A nanobody against a bacterial NAD(P)H-binding protein

The binder covered a hydrophobic helical face of a bacterial NAD(P)H-binding protein, the loop leading into it, and a neighbouring stretch of loop and strand. All structures and binding effects described here were predicted by computation, and none was measured experimentally.

Target sequence: MWHVVWCHHKSIIKAMKELGVCRLIDWATPSVHYSKDARSLITIVPGILAGIAFPKAKKEIIAIADAIQSGNLDWTIVRFLAPKDTPYTGKVKVGFGDKKMSFNIAREDIAAFMVKQVESSEYMHSMPIIGS

Starting nanobody sequence: DVQLQESGGGSVQAGGSLTLSCTASGLIYNILATGWYRQAPGKERELIATILSGGTTDYKDSVQGRFIITRDNTGDNTKSTVTLQMNRLKPEDTAVYYCNTLLRSNFEETWGQGTRVTVSS

Co-folded model of the target and the binder:
Amino acid sequence: MWHVVWCHHKSIIKAMKELGVCRLIDWATPSVHYSKDARSLITIVPGILAGIAFPKAKKEIIAIADAIQSGNLDWTIVRFLAPKDTPYTGKVKVGFGDKKMSFNIAREDIAAFMVKQVESSEYMHSMPIIGS
Amino acid sequence: DVQLQESGGGSVQAGGSLTLSCTASGLIYNILATGWYRQAPGKERELIATILSGGTTDYKDSVQGRFIITRDNTGDNTKSTVTLQMNRLKPEDTAVYYCNTLLRSNFEETWGQGTRVTVSS
Repeated sequence: MWHVVWCHHKSIIKAMKELGVCRLIDWATPSVHYSKDARSLITIVPGILAGIAFPKAKKEIIAIADAIQSGNLDWTIVRFLAPKDTPYTGKVKVGFGDKKMSFNIAREDIAAFMVKQVESSEYMHSMPIIGS
Repeated sequence: DVQLQESGGGSVQAGGSLTLSCTASGLIYNILATGWYRQAPGKERELIATILSGGTTDYKDSVQGRFIITRDNTGDNTKSTVTLQMNRLKPEDTAVYYCNTLLRSNFEETWGQGTRVTVSS
């Protein structure tokens, strides 16, 4: 059995293809843009702030996302901002900058959502933003 | 909490100018960014101008060079006013304009009620 939520490096993508593993679930922040994002404060502001405060890190997370997209895998990139040590809720809001949500989200809710993507095609080749 | 009050909408001929204002009150120190959205008839609401608390601005290409977003914190320090100066207005700028703030603590958003702008040819 493969759970493909791991290291986010180009060499990992190559090894997965050689082993016949096609499903990749990864994460990013909304500073990584998705072509179907609504133009909103949620999808614009994180990228501006990252470019000011952490330009090298921003370039790296974008490059990782590009490598995943170009790797010809069945990928999903889950985007979130503020993981918290609050109790599991089982209630995750999902959107693309067009959904009202709080970005404070329990770590267990993130994990449950990411695990759910292993067997689901709903967000295949997609970058859902999640919150609470 | 932050509360928003918009003003400045109205009707103008093409080529004209209008200034929209968005006054925030309450916990204004928690504001990370303020944006102006617009929604034209039959279209989705879209972000056209952004100003971060540090002063950095961003514009949608279609308004770049014509619209200017600024923040003015003069007066009492319980209020913050963001303005959108709209120049060289075109009929396609006709829309309801919404002020929106993004909060530092959790990236929650607060919306104004909207102000209508009509640009006639």

Residues are numbered sequentially along each chain, not by an antibody scheme. At the start, the binder's framework residues Y37 and L47 lay against target residues 39–44, while CDR1 and CDR2 covered target L41, V45, I48, L49 and I52. CDR3 reached from target L41 and I42 across to S102 and F103. All changes were in the binder, and each trial was made from and compared with the best design so far.

Trial 1. L52M/D58E/N106T ranked higher and was carried forward. In CDR2, M52 covered target V45, I48 and L49 as leucine had, and E58 kept the salt bridge to target R39 and the packing on I44 and I48. In CDR3, T106 only grazed target S102, whereas asparagine had shared a backbone hydrogen bond with target F103. The longer CDR2 side chains may have fitted better, but no single change could be credited.

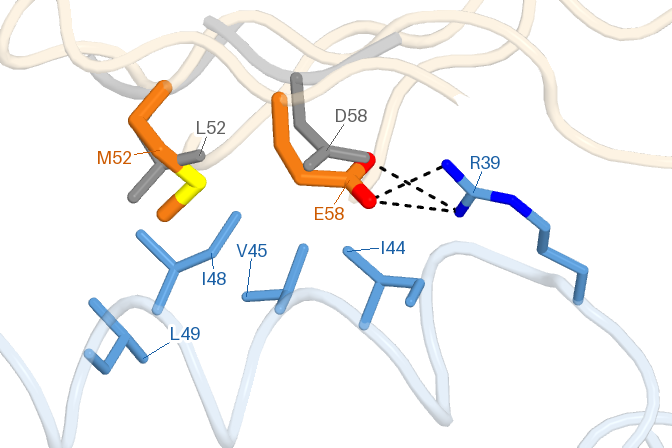
L52M/D58E beside target R39, I44, V45, I48 and L49, with old side chains gray, new ones orange and target residues blue. These views use one predicted model apiece and draw its polar contacts as dashes; some don't hold up in repeat predictions, and the text doesn't count them.

Trial 2. With G35Q/L102P/F107D, computed binding went down sharply, and no reliable pose was found. G35 in CDR1 had been at the edge of target L41. In CDR3, L102 had rested on target L41 and V45, and F107 on target L81 and F103. Added bulk, a constrained backbone and a charge in place of an aromatic ring could each have disturbed this nonpolar interface.

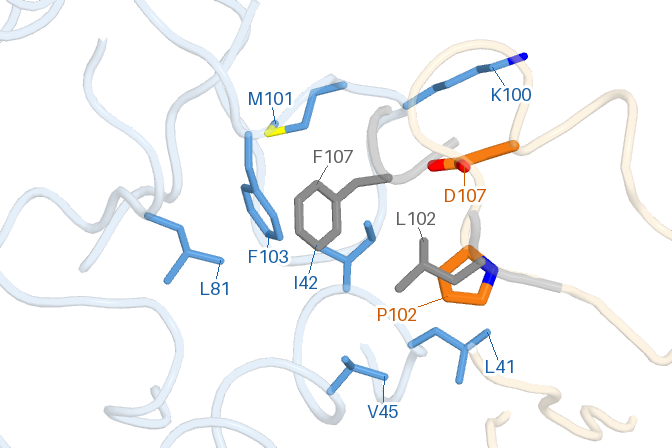
L102P/F107D laid onto the earlier design's pose, near target L41, V45, L81 and F103.

Trial 3. R104L was predicted to be harmless but no improvement, and was not kept. Neither side chain at this CDR3 position made steady contact with the target, which probably explained why losing the charge mattered little.

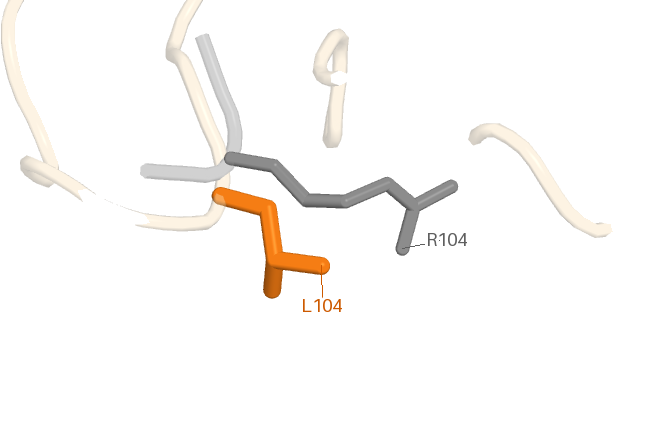
R104L, with no target residue close enough to be drawn.

Trial 4. I28T/R104L/S105R ranked higher and became the best design so far. Position 28 in CDR1 and position 104 remained without stable target contacts. S105 had only brushed target N104, whereas R105 hydrogen-bonded to it through the binder's backbone. Meanwhile, binder L32 lost contact with target V45. Since R104L alone had been neutral, the gain probably involved I28T or S105R, perhaps through better seating of CDR3.

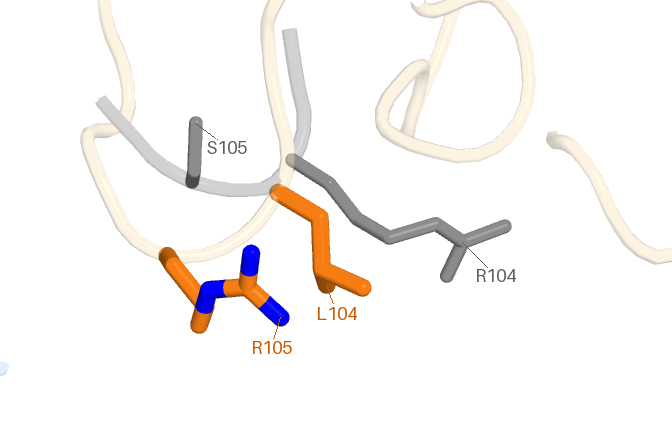
S105R/R104L, with no target residue near enough to be shown.

Trial 5. L102F left computed binding about the same and was not adopted. The leucine in CDR3 had by now been touching only target V45, while phenylalanine also reached target L41, I42 and F103. The ring evidently fitted among these nonpolar residues, but wider contact brought no predicted benefit.

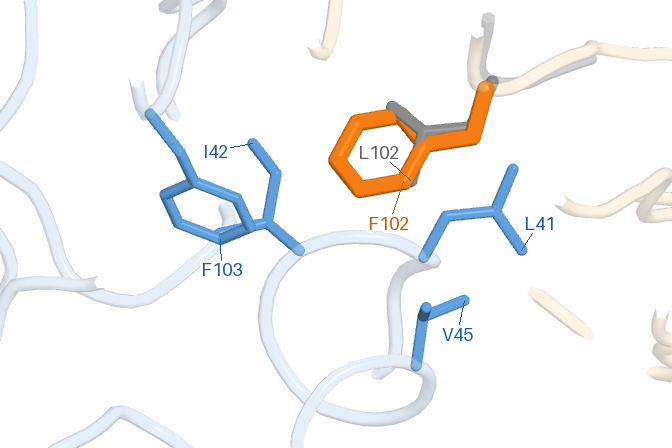
L102F among target L41, I42, V45 and F103.

Trial 6. Y59D/N100Y/R105H was predicted to be very harmful. Position 59 in CDR2 still only skimmed target R39. In CDR3, Y100 still lay on target L41, and H105 kept the backbone hydrogen bond to target N104. Elsewhere, binder Y37 lost target S40, T50 lost target L41, and L47 lost its backbone-to-backbone hydrogen bond with target R39. Binder T56 and E109 gained contact with target I52 and L41, respectively. The bulky tyrosine may have displaced the target from the framework, although it was not tested alone.

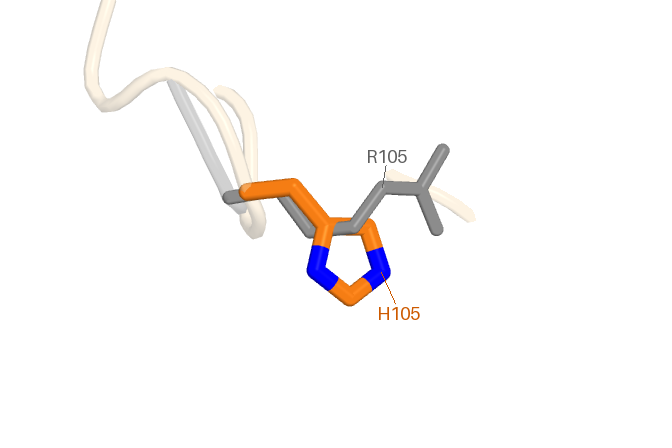
R105H, with no target residue within drawing range.

Trial 7. Computed binding went up with E108R, which was carried forward. Neither the glutamate nor the arginine at this CDR3 position touched the target consistently, so the contacts did not explain the gain. Reversing the charge may have altered the loop's conformation or its longer-range electrostatics.

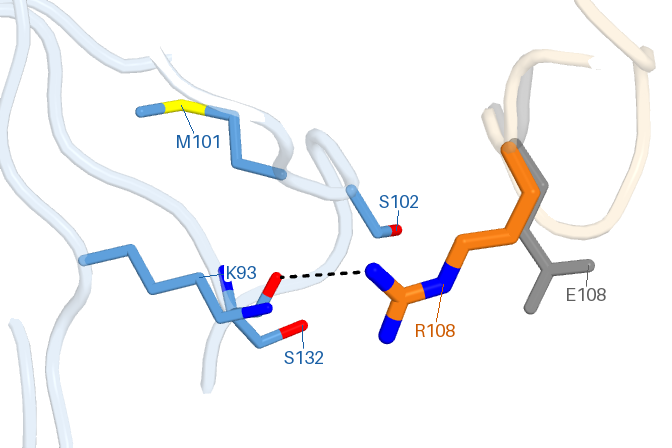
E108R near target K93, M101, S102 and S132.

Trial 8. T50V/R105S/T106V ranked lower. V50 in CDR2 stayed on target L41, but CDR3 shifted. The backbone hydrogen bond from position 105 moved from target N104 to S102, and V106 lost the one that threonine had made to target S102. Binder N100, F107 and E109 lost their packing on target L41, N104 and I42, respectively, while R108 came against the like-charged target K100. A less favorable placement of CDR3 was a plausible cause.

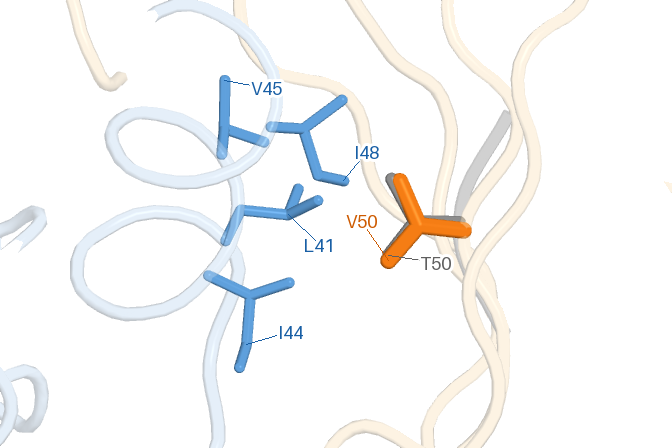
T50V beside target L41, I44, V45 and I48.

Trial 9. Y59V made no appreciable difference to the ranking and was set aside. Tyrosine and valine both had only marginal contact with target R39, suggesting that the ring added little to the interface. Binder E109 lost its contact with target I42 at no evident cost.

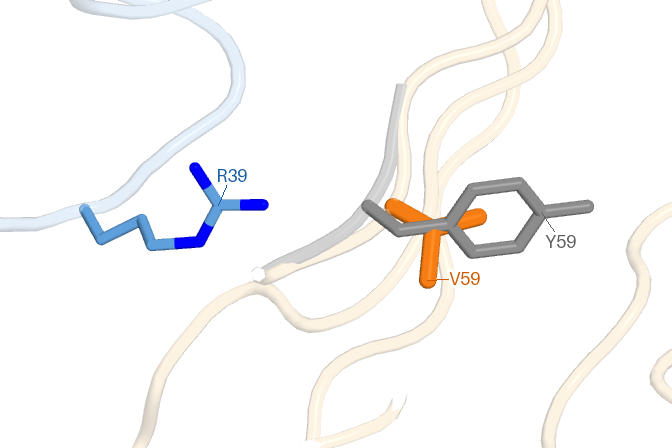
Y59V next to target R39.

Trial 10. G35R alone sent computed binding steeply down and left no dependable pose. Glycine, which has no side chain, had sat just within reach of target L41. It probably left room for that leucine to settle among binder Y37, L47, T50 and N100, a space poorly suited to a long, charged arginine.

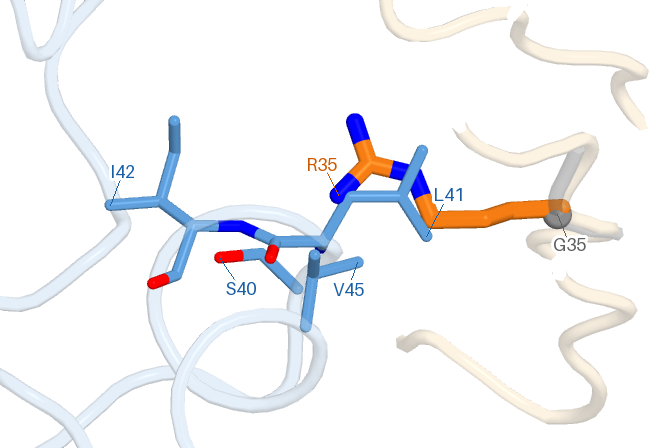
G35R placed on the earlier design's pose, near target S40, L41, I42 and V45.

Trial 11. Y59D was predicted to be harmless, with no gain, and was not retained. Like tyrosine, aspartate scarcely met target R39, and it formed no salt bridge despite its charge. This suggested that the loss in trial 6 had come from N100Y, R105H or the combination, rather than from Y59D itself.

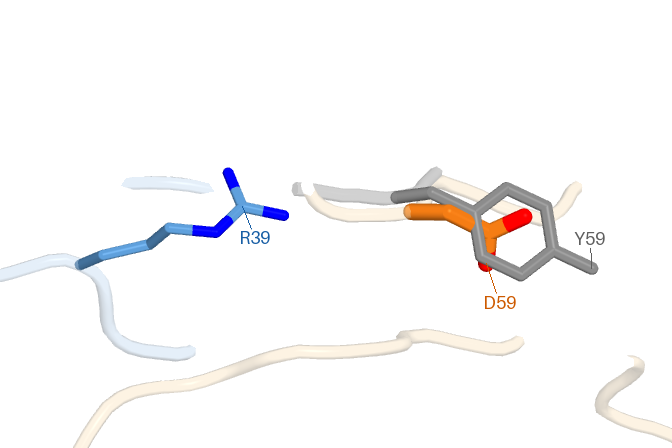
Y59D next to target R39.

Trial 12. G35L/T50V/R108T ranked far lower, and the complex could not be modelled with confidence. G35 had bordered target L41, T50 had packed against it, and R108 had lacked a steady partner. T50V had still allowed a pose in trial 8, so crowding at position 35 was the leading suspect. If so, even a hydrophobic side chain was unwelcome there.

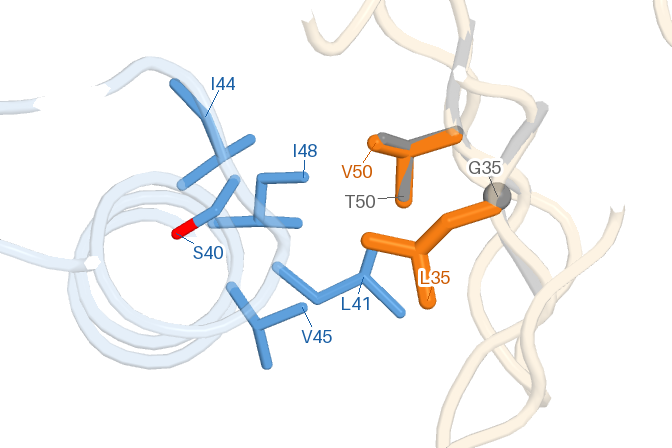
T50V/G35L overlaid on the earlier design's pose, near target S40, L41, I44 and V45.

Trial 13. E58K was predicted to be strongly harmful. Glutamate had formed a salt bridge with target R39 while lying along I44 and I48, and lysine kept only the I48 contact. Replacing an attractive charge pair with like charges most likely accounted for the loss. Aspartate had also made the bridge, consistent with a preference for an acid here.

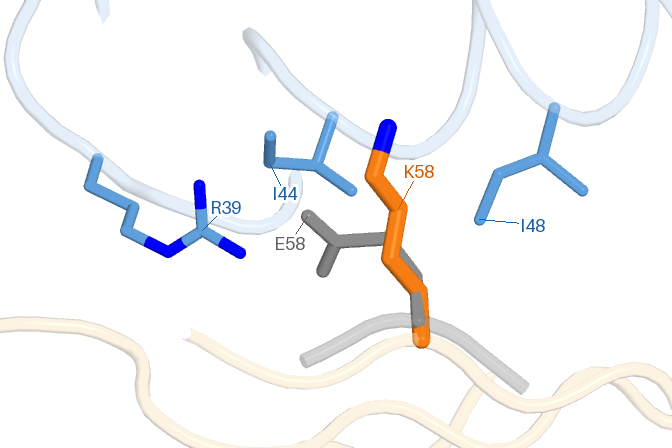
E58K beside target R39, I44 and I48.

Trial 14. Computed binding went down with L32W/L102V/T106H. In CDR1, leucine had touched only target L49, whereas W32 also covered target V45, P46 and F103. The shorter V102 lost target V45 and barely reached L41, while H106 kept the backbone hydrogen bond to target S102. Binder A33 gained target V45, T56 slid from target I48 to I52, and F107 exchanged target S102 for A82. Binder L47 again lost its backbone pairing with target R39. The tryptophan's extra packing may have come at the price of a shifted interface.

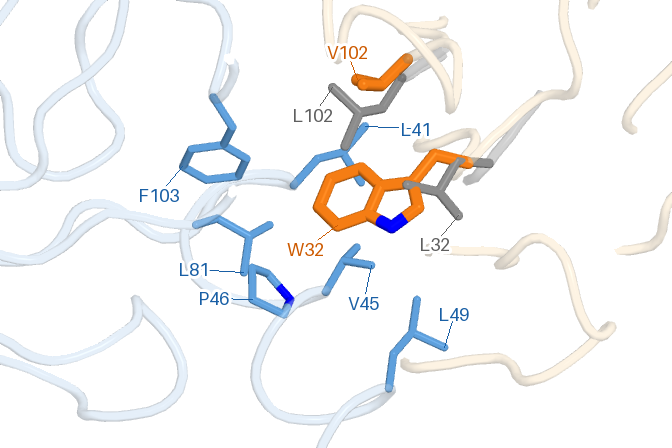
L32W/L102V near target L41, V45, P46, L49 and F103.

Trial 15. N100I/F107Q/E109I ranked much lower and gave no credible pose. These CDR3 residues had rested on target L41, on target S102, F103 and N104, and on target I42, respectively. Losing the aromatic ring may have loosened the loop, as it may have in trial 2, but the effects of the individual changes could not be separated.

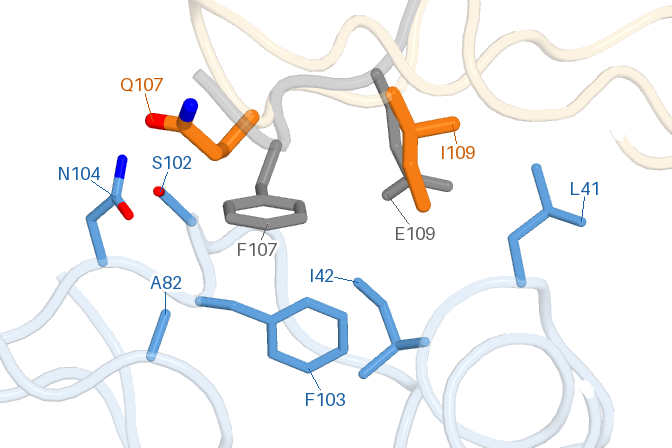
F107Q/E109I laid onto the earlier design's pose, near target I42, S102, F103 and N104.

Trial 16. The ranking held about level with T56N, which was not taken forward. Threonine in CDR2 had touched target I48, and asparagine instead touched target I52, one helical turn along. Either small polar residue appeared adequate at this edge of the interface.

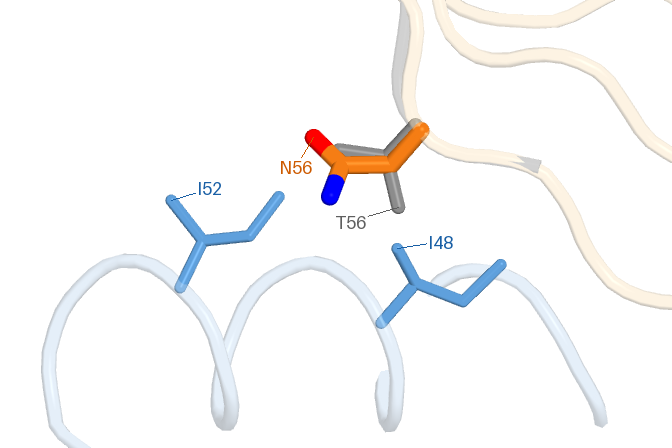
T56N beside target I48 and I52.

Trial 17. L32F/T56Y/L102F brought a large drop in computed binding. F32 spread from target L49 onto V45, I48 and I52, Y56 stayed on target I48, and F102 added target F103 to its V45 contact. Binder L104 reached target L49, and the T106 backbone bonded to target N104. However, binder Y37 and L47 both lost their packing on target L41, L47 lost its backbone pairing with target R39, and binder R45 approached the like-charged target K100. L102F alone had been neutral, so the other rings, or all of them together, may have levered the target off the framework.

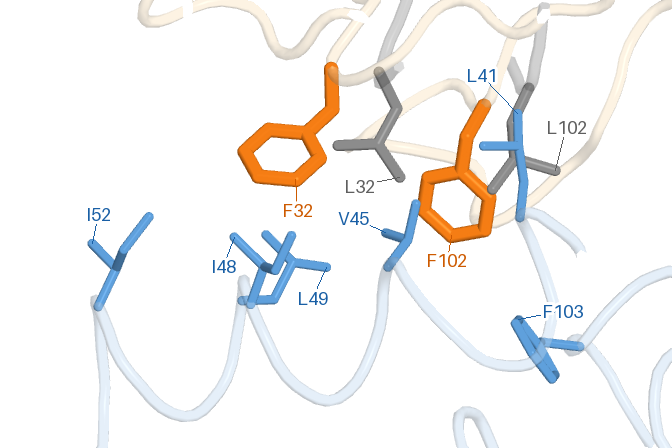
L32F/L102F near target V45, I48, L49, I52 and F103.

Trial 18. G35V/T106V/R108S was predicted to be severely harmful, and no trustworthy pose emerged. G35 had flanked target L41, the T106 backbone had bonded to target S102, and R108 had made no stable contact. T106V had allowed a pose in trial 8, whereas every variant replacing G35 had lost it. Even valine was probably too large there, although R108S could have contributed.

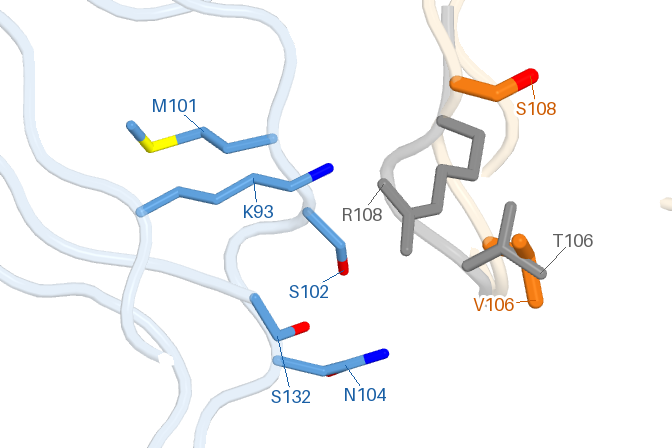
T106V/R108S placed on the earlier design's pose, near target K93, M101, S102 and N104.

The best design overall came from trial 7 and carried I28T/L52M/D58E/R104L/S105R/N106T/E108R. It ranked far higher than the starting nanobody, and its interface was predicted with confidence.

Final sequence: DVQLQESGGGSVQAGGSLTLSCTASGLTYNILATGWYRQAPGKERELIATIMSGGTTEYKDSVQGRFIITRDNTGDNTKSTVTLQMNRLKPEDTAVYYCNTLLLRTFRETWGQGTRVTVSS

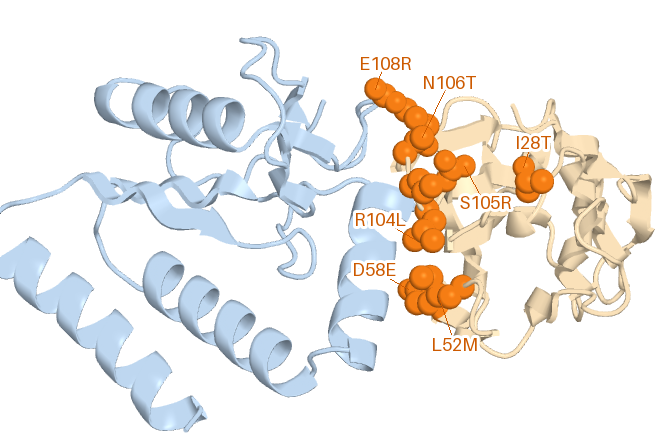
The whole final complex, with the target pale blue, the binder pale orange and side chains that differ from the start as orange spheres.

For this target, the predictions favored a binder that left room for target L41, with glycine at position 35 and Y37, L47, T50 and N100 around it. They also favored an acid at binder position 58 facing target R39, with the L47 backbone paired to that same arginine. Medium-sized hydrophobic side chains, binder L32, M52 and L102, suited the helical face at target V45, I48 and L49. Along target residues 102–104, the preferred arrangement had binder F107 supplying aromatic packing and positions 105 and 106 supplying backbone hydrogen bonds. Arginine was favored over glutamate at binder position 108, for reasons the contacts did not reveal.

Binder positions 59 and 104 tolerated quite different side chains, while 56 accepted asparagine and 102 phenylalanine. The predictions argued most clearly against filling binder position 35 or placing a positive charge at 58. More tentatively, they disfavored replacing binder F107 with a polar residue, or adding large rings at 32, 56 or 100, which in combined changes coincided with a loss of framework contacts around target R39 and L41.